Student: The target is a roadblock/LC7 domain-containing protein from Nitrogeniibacter aestuarii.

Target sequence: MDKKLNRILTDIDAMNGVEGSAIVDFRSGMVIYTSPGFDDEATPLAEATSDYWRLYERQSGAFNALGPLKISIMIHEKKRLTMLPCGEGLMCLVQTAKVDDIDWLELQRKVLCLHNTFLNGPSGG

Starting minibinder: HEEEEEGGEEDEEEIEALIDELFKVDVKDMNKALRIADRLADKVDKNQNSLSEETKERLADVLMRFQIFSPAMFKIFMEVMERRRRAQ

The two are predicted to dock like this:
Amino acid sequence: MDKKLNRILTDIDAMNGVEGSAIVDFRSGMVIYTSPGFDDEATPLAEATSDYWRLYERQSGAFNALGPLKISIMIHEKKRLTMLPCGEGLMCLVQTAKVDDIDWLELQRKVLCLHNTFLNGPSGG
Amino acid sequence: HEEEEEGGEEDEEEIEALIDELFKVDVKDMNKALRIADRLADKVDKNQNSLSEETKERLADVLMRFQIFSPAMFKIFMEVMERRRRAQ
Repeated sequence: MDKKLNRILTDIDAMNGVEGSAIVDFRSGMVIYTSPGFDDEATPLAEATSDYWRLYERQSGAFNALGPLKISIMIHEKKRLTMLPCGEGLMCLVQTAKVDDIDWLELQRKVLCLHNTFLNGPSGG
Repeated sequence: HEEEEEGGEEDEEEIEALIDELFKVDVKDMNKALRIADRLADKVDKNQNSLSEETKERLADVLMRFQIFSPAMFKIFMEVMERRRRAQ
């Protein structure tokens, strides 16, 4: 297991309001990694969000002027599900409580660390 | 049975006001955006079949800026985006 990836996801889960996180290959819907205790929830969420991402991609011409997607949030009755690209074909899913004090800039910054880790390749340690 | 749509002109006016309010939020203040988006989602859920095309277009614009959706708002967003794609 890449110790750097594990540390970044653990740091994300420690943030106020975060209930779990996963890295998903959004083209297949396959879960690559989950935070501890999130495995049972991550698989169906990964499949569902991959469907949303495919719908979004079909509209890609309409989105060209906006630049690359950085963050998308789906509001549900009880929870929020946040989707952040973190590598080619990869998405970080983050489930949060519906609280008013989530540090969204810090979340994006930590996911940028994931992105940079995937760009540089797993190197161990 | 007289189940009436509460999507009258007053509800659409409130949706428009929430859209205006959301446009004024700094994109970095996602927590404030989410509070407004929650209220917007509730009103849209109740009125999605009665919204004017102009309101749907403005809704899509503000949702595009923040990338925040409820399921009903996402459906409207995708409807508008598909229409814009076909017009190109």

Tutor: Every structure and binding effect we discuss is inferred by computation, not observed in an experiment.

Student: Take the starting binder as the template. What does L34D/F77L do, that is, L34->D/F77->L? L34 nestles among target I73, I75, R80 and W104, and F77 rests against target F63.

Tutor: Predicted affinity is lower. D34 forms a salt bridge with target R80 but leaves the hydrophobic residues, and L77 makes no lasting contact. The new charge pair probably cannot repay the lost packing.

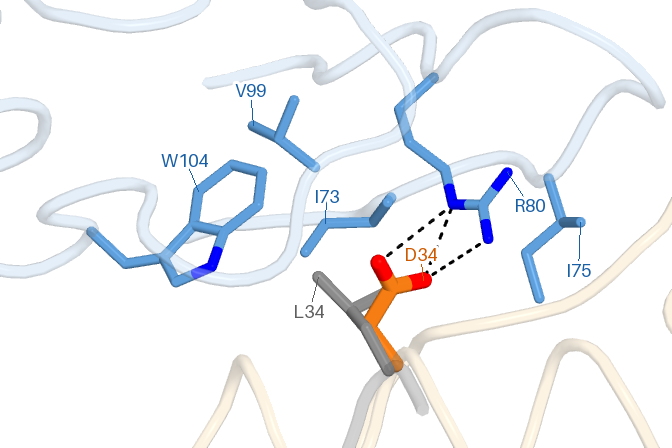
Binder L34->D beside target I73, I75, R80 and W104, with the old side chain gray, the new one orange and target residues blue. Only one of the repeated predictions is pictured each time, with dashes for its possible hydrogen bonds; the text counts only contacts that most of the models share.

Student: What about Q67->N/F77->H? Binder Q67 touches target L69 and S72, and its backbone hydrogen-bonds to that of target I73. F77 meets target F63.

Tutor: This design scores below the template. Both positions keep their partners, and N67 adds a backbone hydrogen bond with target S72, so the contacts don't explain the decline.

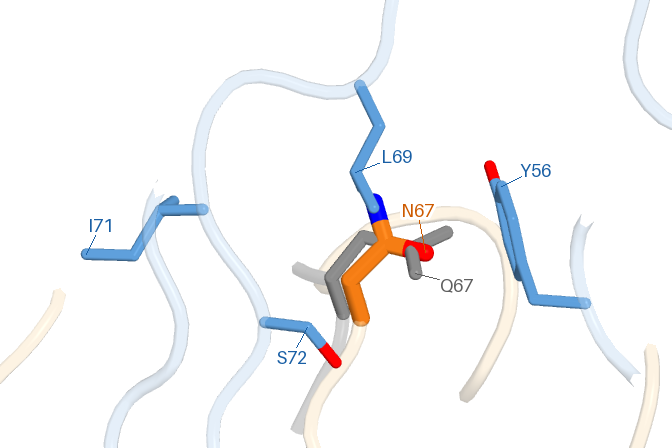
Binder Q67->N near target Y56, L69 and S72.

Student: And F69->L/R85->K? Binder F69 lies against target M74 and pairs its backbone with target I73 and I75, while R85 only grazes target Q59.

Tutor: Predicted binding is reduced. L69 preserves those interactions and also reaches target Y52, and K85 brushes target R58 and Q59. No lost contact accounts for the result.

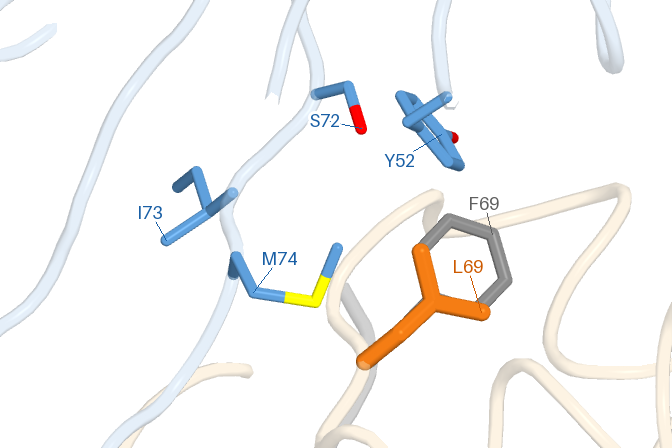
Binder F69->L near target Y52, I73 and M74.

Student: How does R35->L/I68->T fare? R35 leans on target D100, and I68 sits against target I73 and I75.

Tutor: It is expected to reduce affinity sharply, and no reliable bound arrangement emerges. Threonine may be too small and polar for those isoleucines, and leucine cannot complement an aspartate's charge, but the effects can't be separated.

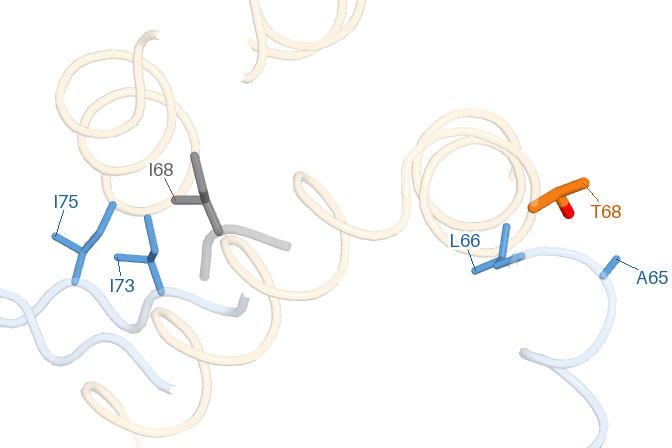
Binder I68->T, overlaid on the template's pose, near target I73 and I75.

Student: Suppose we make M30->E/P71->G. M30 contacts target I73 and W104, and P71 skims target M74 and I75.

Tutor: Predicted affinity is much lower. E30 stays by target W104 and hydrogen-bonds to Q108, but loses I73, while G71 has no stable partner. A charge likely suits this hydrophobic patch poorly, and glycine may loosen the binder's fourth helix.

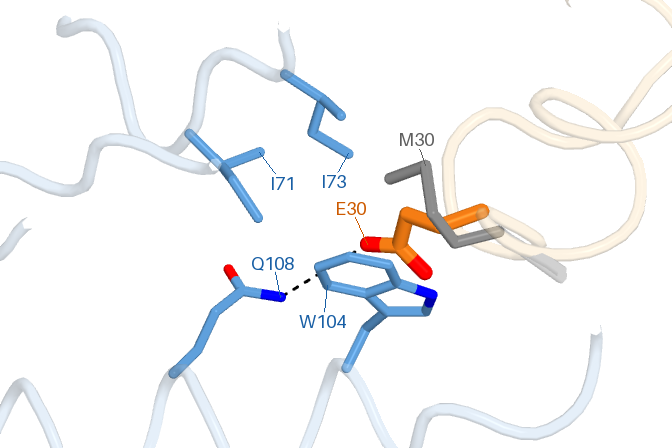
Binder M30->E among target I73, W104 and Q108.

Student: What happens with Q67->D/R85->L? Q67 adjoins target L69, S72 and I73, and R85 hardly reaches target Q59.

Tutor: The design scores far below the template, and its placement is too uncertain to read contacts from. One possibility is that a charge is costly where the binder's loop pairs with the target's strand, though L85 may contribute.

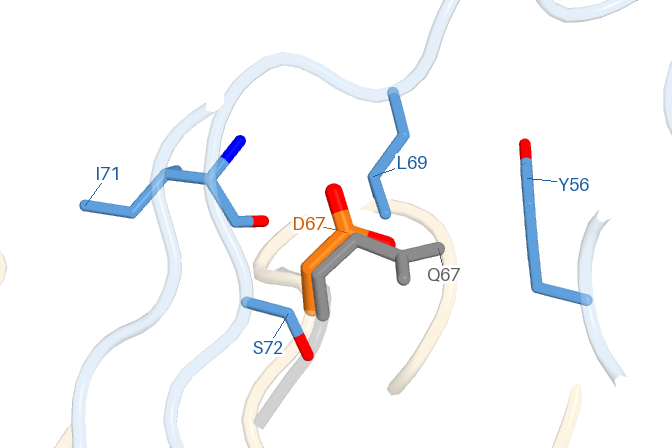
Binder Q67->D near target Y56, L69 and S72.

Student: And F69->Y/F77->I, where the two rings touch target M74 and F63, respectively?

Tutor: Predicted binding is essentially unchanged, so the template stays. Y69 retains the backbone pairing and the contact with target M74. I77 lets go of target F63, which binder M78 now touches. The ring at 77 appears dispensable.

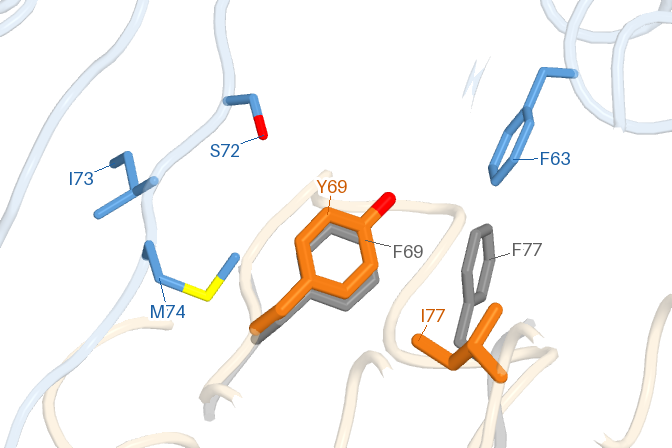
Binder F69->Y/F77->I with target F63, I73 and M74.

Student: How about L34->I/F74->M? L34 sits among target I73, I75, R80 and W104, and binder F74 against target Y52, L55 and M74.

Tutor: That is predicted to weaken binding greatly. I34 loses target I75, and the new methionine keeps only target Y52. Both replacements are hydrophobic, which suggests that shape matters as well as greasiness.

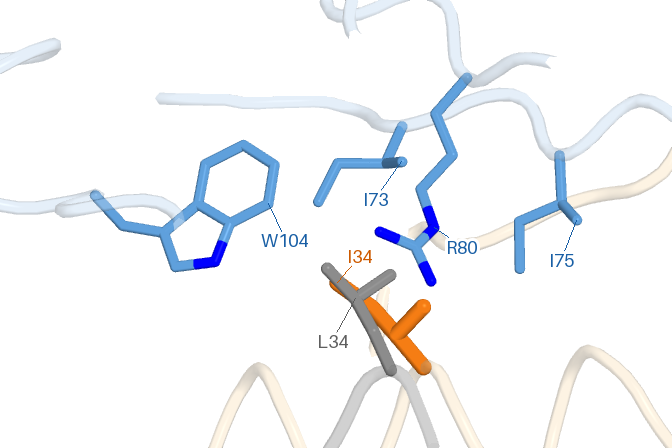
Binder L34->I beside target I73, I75, R80 and W104.

Student: What of L34->D/M81->W? L34 occupies that same patch, and M81 lies along target Q59 and F63.

Tutor: Predicted affinity falls steeply, with no dependable model of the complex. Aspartate again removes the leucine's hydrophobic surface, and tryptophan may be too bulky at 81, though neither is tested alone.

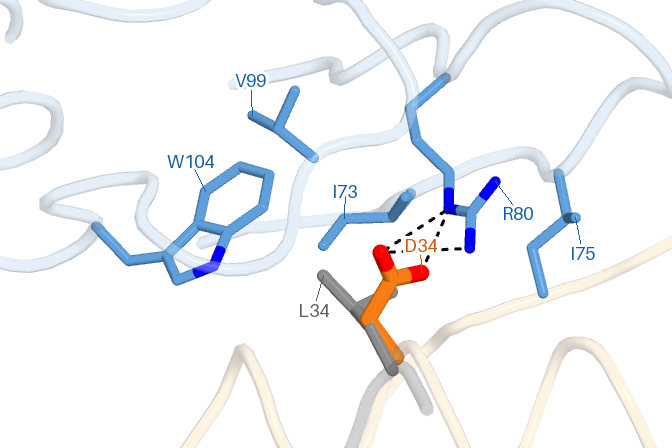
Binder L34->D near target I73, I75, R80 and W104.

Student: Consider F74->M/E82->L. Binder F74 spans target Y52, L55 and M74, and E82 hydrogen-bonds to target Q59.

Tutor: It scores below the template. Once more the methionine reaches only target Y52, and L82 merely brushes target Q59, with no side-chain hydrogen bond to offer. A flexible chain probably covers this patch less well than a flat ring.

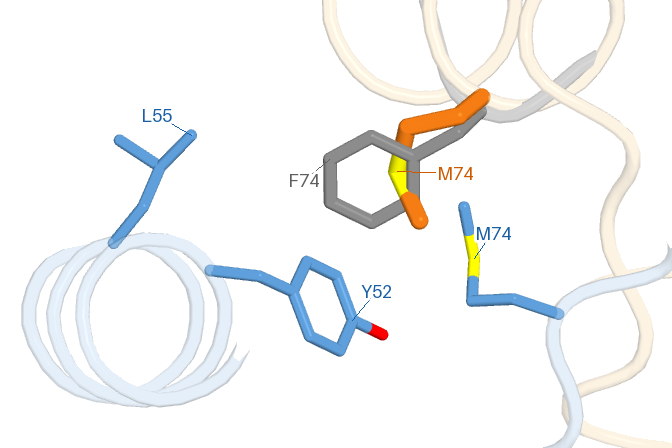
Binder F74->M near target Y52, L55 and M74.

Student: What do the predictions say about R35->I/F69->A? R35 touches target D100, and F69 covers target M74 beside the paired backbones.

Tutor: The pair is expected to reduce affinity. I35 still touches target D100, though without a complementary charge. A69 keeps its backbone hydrogen bonds but loses target M74, so the pairing seems to survive without the side chain, while the packing does not.

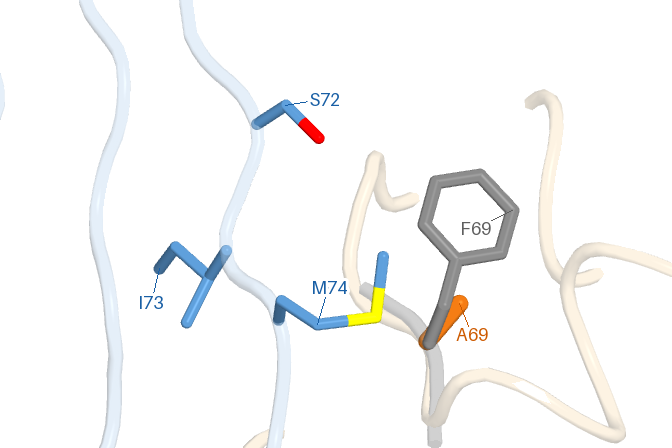
Binder F69->A near target S72, I73 and M74.

Student: And N31->M/A37->Y? N31 hydrogen-bonds to target W104 and the backbone of target D100 and I102. A37 is just within reach of target I75.

Tutor: Predicted binding is greatly reduced, and the binder finds no convincing position. Methionine cannot reproduce the amide's hydrogen bonds, and tyrosine may crowd a space that held only alanine.

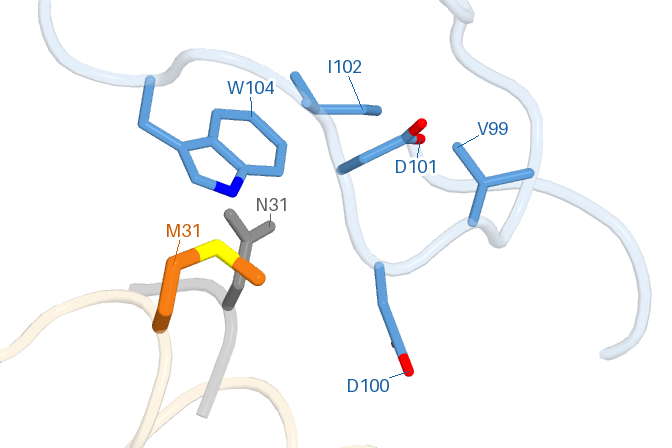
Binder N31->M among target D100, I102 and W104.

Student: What about F77->V/R85->K? F77 rests on target F63, and R85 grazes target Q59.

Tutor: This is expected to enhance affinity, and it becomes the template. V77 has no persistent contact, but binder M64 now meets target F63, and K85 lightly touches target R58 and Q59. The contacts give no clear reason, since M64 also reached F63 in lower-scoring designs, and K85 appeared in another.

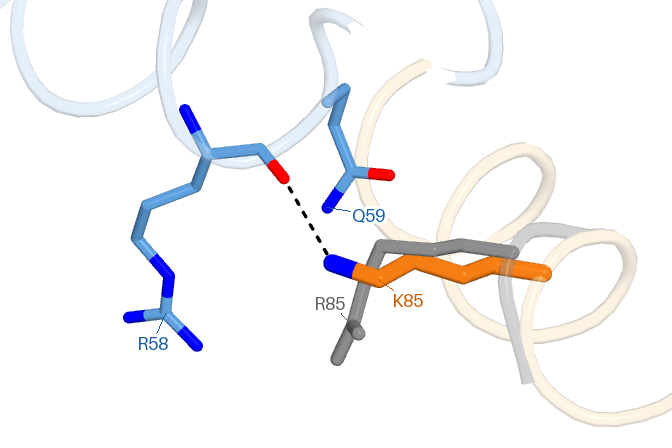
Binder R85->K near target R58 and Q59.

Student: With V77 and K85 in place, what does N31->S/F74->Y do? N31 bonds to target D100, I102 and W104, and binder F74 contacts target Y52, L55 and M74.

Tutor: Predicted affinity is far lower. Y74 keeps those neighbours and adds a hydrogen bond to the backbone of target Y52, but S31 holds only the backbone of target D100. The shrunken network at 31 is the likelier cause, although the added hydroxyl could also carry a cost.

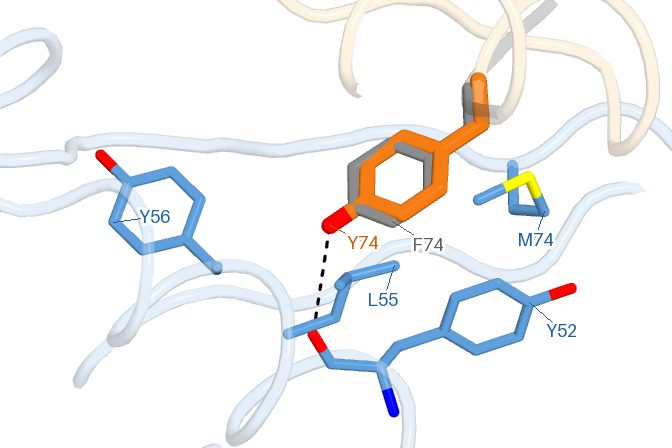
Binder F74->Y with target Y52, L55 and M74.

Student: And L34->W/E82->Q? L34 is surrounded by target I73, I75, R80 and W104, and E82 hydrogen-bonds to target Q59.

Tutor: The changes are predicted to weaken binding severely, leaving the bound geometry unresolved. Glutamine can still hydrogen-bond, so suspicion falls on tryptophan overfilling a site that fits leucine.

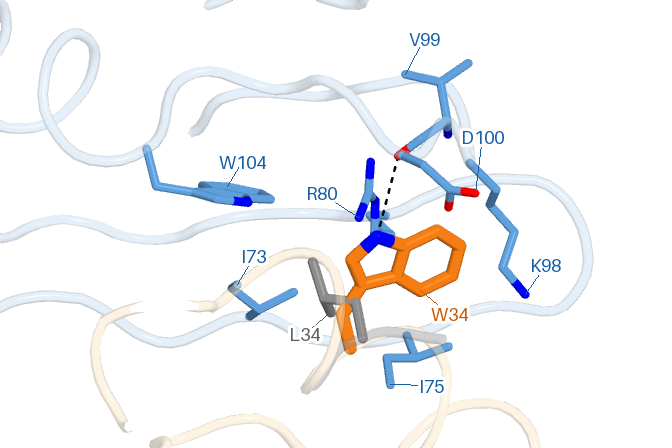
Binder L34->W amid target I73, I75, R80 and W104.

Student: How does M30->L/D38->E turn out? M30 touches target I73 and W104, and D38 forms a salt bridge with target K98.

Tutor: Predicted binding is improved, making this the new template. L30 contacts target I71 and W104. E38 lies along target I75 and K98 and forms a salt bridge with R80, although binder N31 loses its bond to the backbone of target D100. Glutamate's extra carbon plausibly allows packing and charge pairing together, but L30 may share the credit.

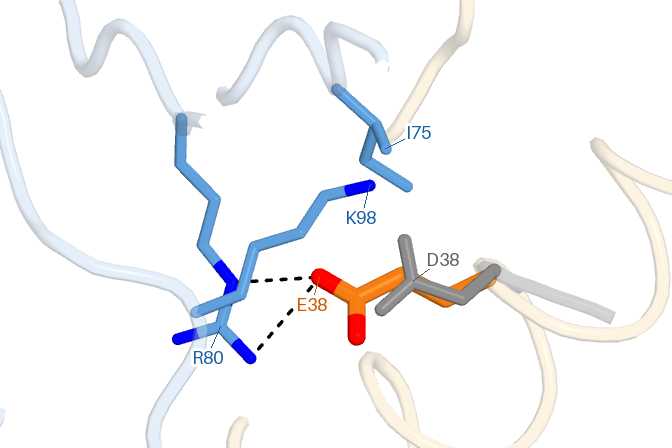
Binder D38->E with target I75, R80 and K98.

Student: Keeping L30 and E38, what about N31->R/M81->Y? N31 touches target D100 and bonds to target I102 and W104, while M81 contacts target Q59.

Tutor: That design scores below the template. R31 keeps the bond to the backbone of target I102 and shifts toward D101, but loses W104. Y81 adds target A62 and F63, while binder Q67 loses a hydrogen bond to target Y56. The wider contact apparently does not offset the lost bonds.

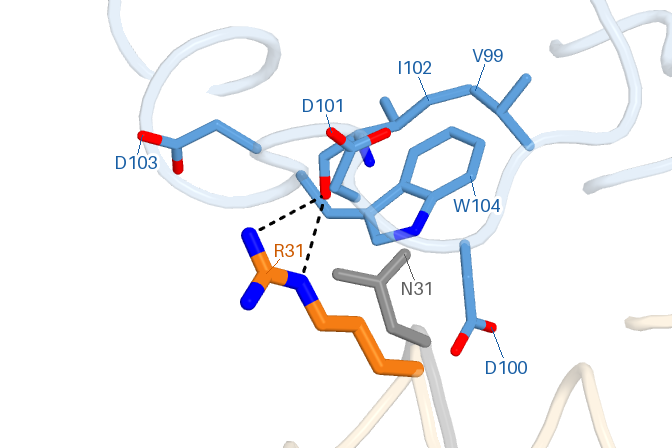
Binder N31->R near target D100, D101, I102 and W104.

Student: What about E38->D/E82->F? E38 lies against target I75 and K98 and pairs with R80, and E82 now only skims target Q59.

Tutor: Predicted affinity is lower. D38 forms salt bridges with target R80 and K98 but no longer reaches I75, and F82 finds no regular partner. This fits the idea that glutamate's length helps, though an exposed phenylalanine could also hurt.

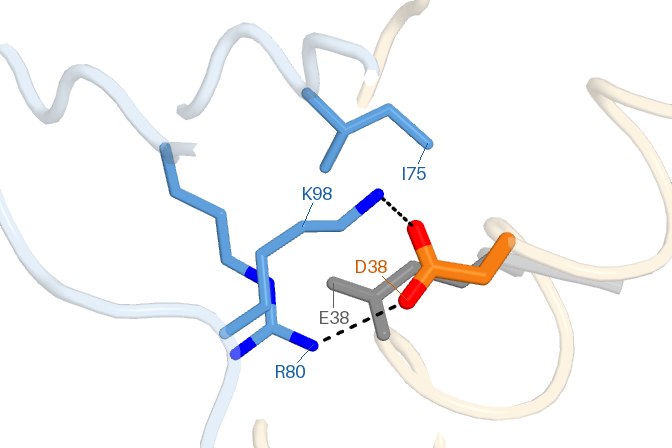
Binder E38->D with target I75, R80 and K98.

Student: And F69->H/F74->R? Both binder rings touch target M74, and F74 also contacts target Y52 and L55.

Tutor: Predicted binding is strongly reduced. H69 keeps the backbone pairing and hydrogen-bonds to target Y52, but R74 touches only Y52, and neither reaches target M74. Polar and charged groups probably serve this hydrophobic surface poorly.

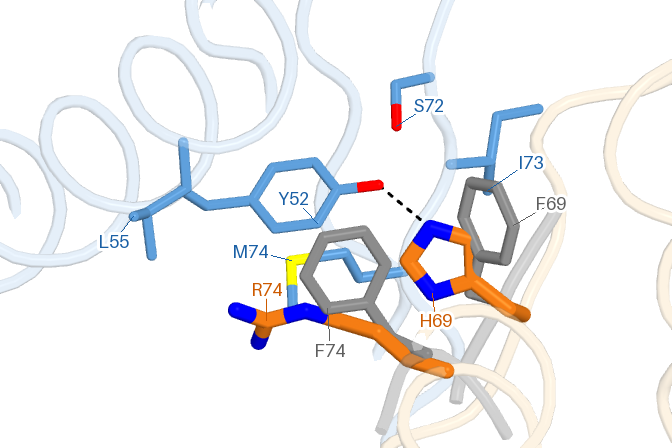
Binder F69->H/F74->R near target Y52, L55 and M74.

Student: Which design is best overall?

Tutor: The one carrying M30->L/D38->E/F77->V/R85->K. It scores far above the starting binder, and its interface is predicted with confidence. In that model, K85 also hydrogen-bonds to the backbone of target R58.

Final sequence: HEEEEEGGEEDEEEIEALIDELFKVDVKDLNKALRIAERLADKVDKNQNSLSEETKERLADVLMRFQIFSPAMFKIVMEVMERRKRAQ

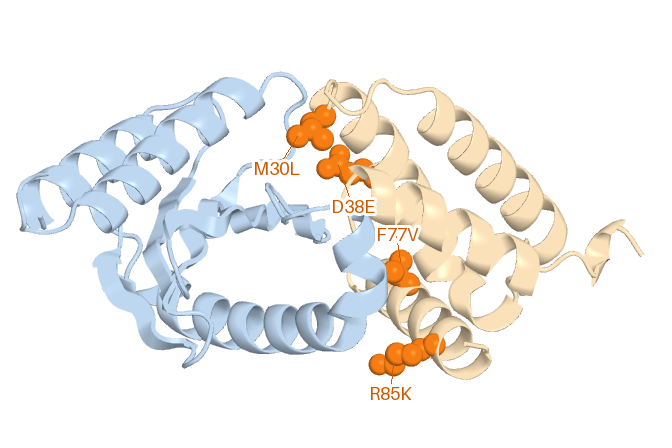
The final complex, with the target pale blue, the binder pale orange and side chains that differ from the start as orange spheres.

Student: So what does this target want from a binder?

Tutor: The changes came in pairs, so individual preferences are inferences. On the binder's second helix, the predictions favor leucine at 30 against target I71 and W104, and leucine at 34 against target I73, I75, R80 and W104. They favor asparagine at 31 for hydrogen bonds to target I102 and W104, arginine at 35 beside target D100, and glutamate at 38 reaching target I75, R80 and K98.

In the binder's loop, they favor backbone pairing with target I73 and I75, supported by glutamine at 67, isoleucine at 68, and phenylalanine or tyrosine at 69. On its fourth helix, phenylalanine at 74 covers target Y52, L55 and M74, while 77 can be as small as valine.

They disfavor charges at binder positions 30, 34, 67 and 74, a differently shaped side chain at 34, and replacing the amide at 31. A new hydrogen bond or salt bridge is not expected to help much if it costs hydrophobic packing.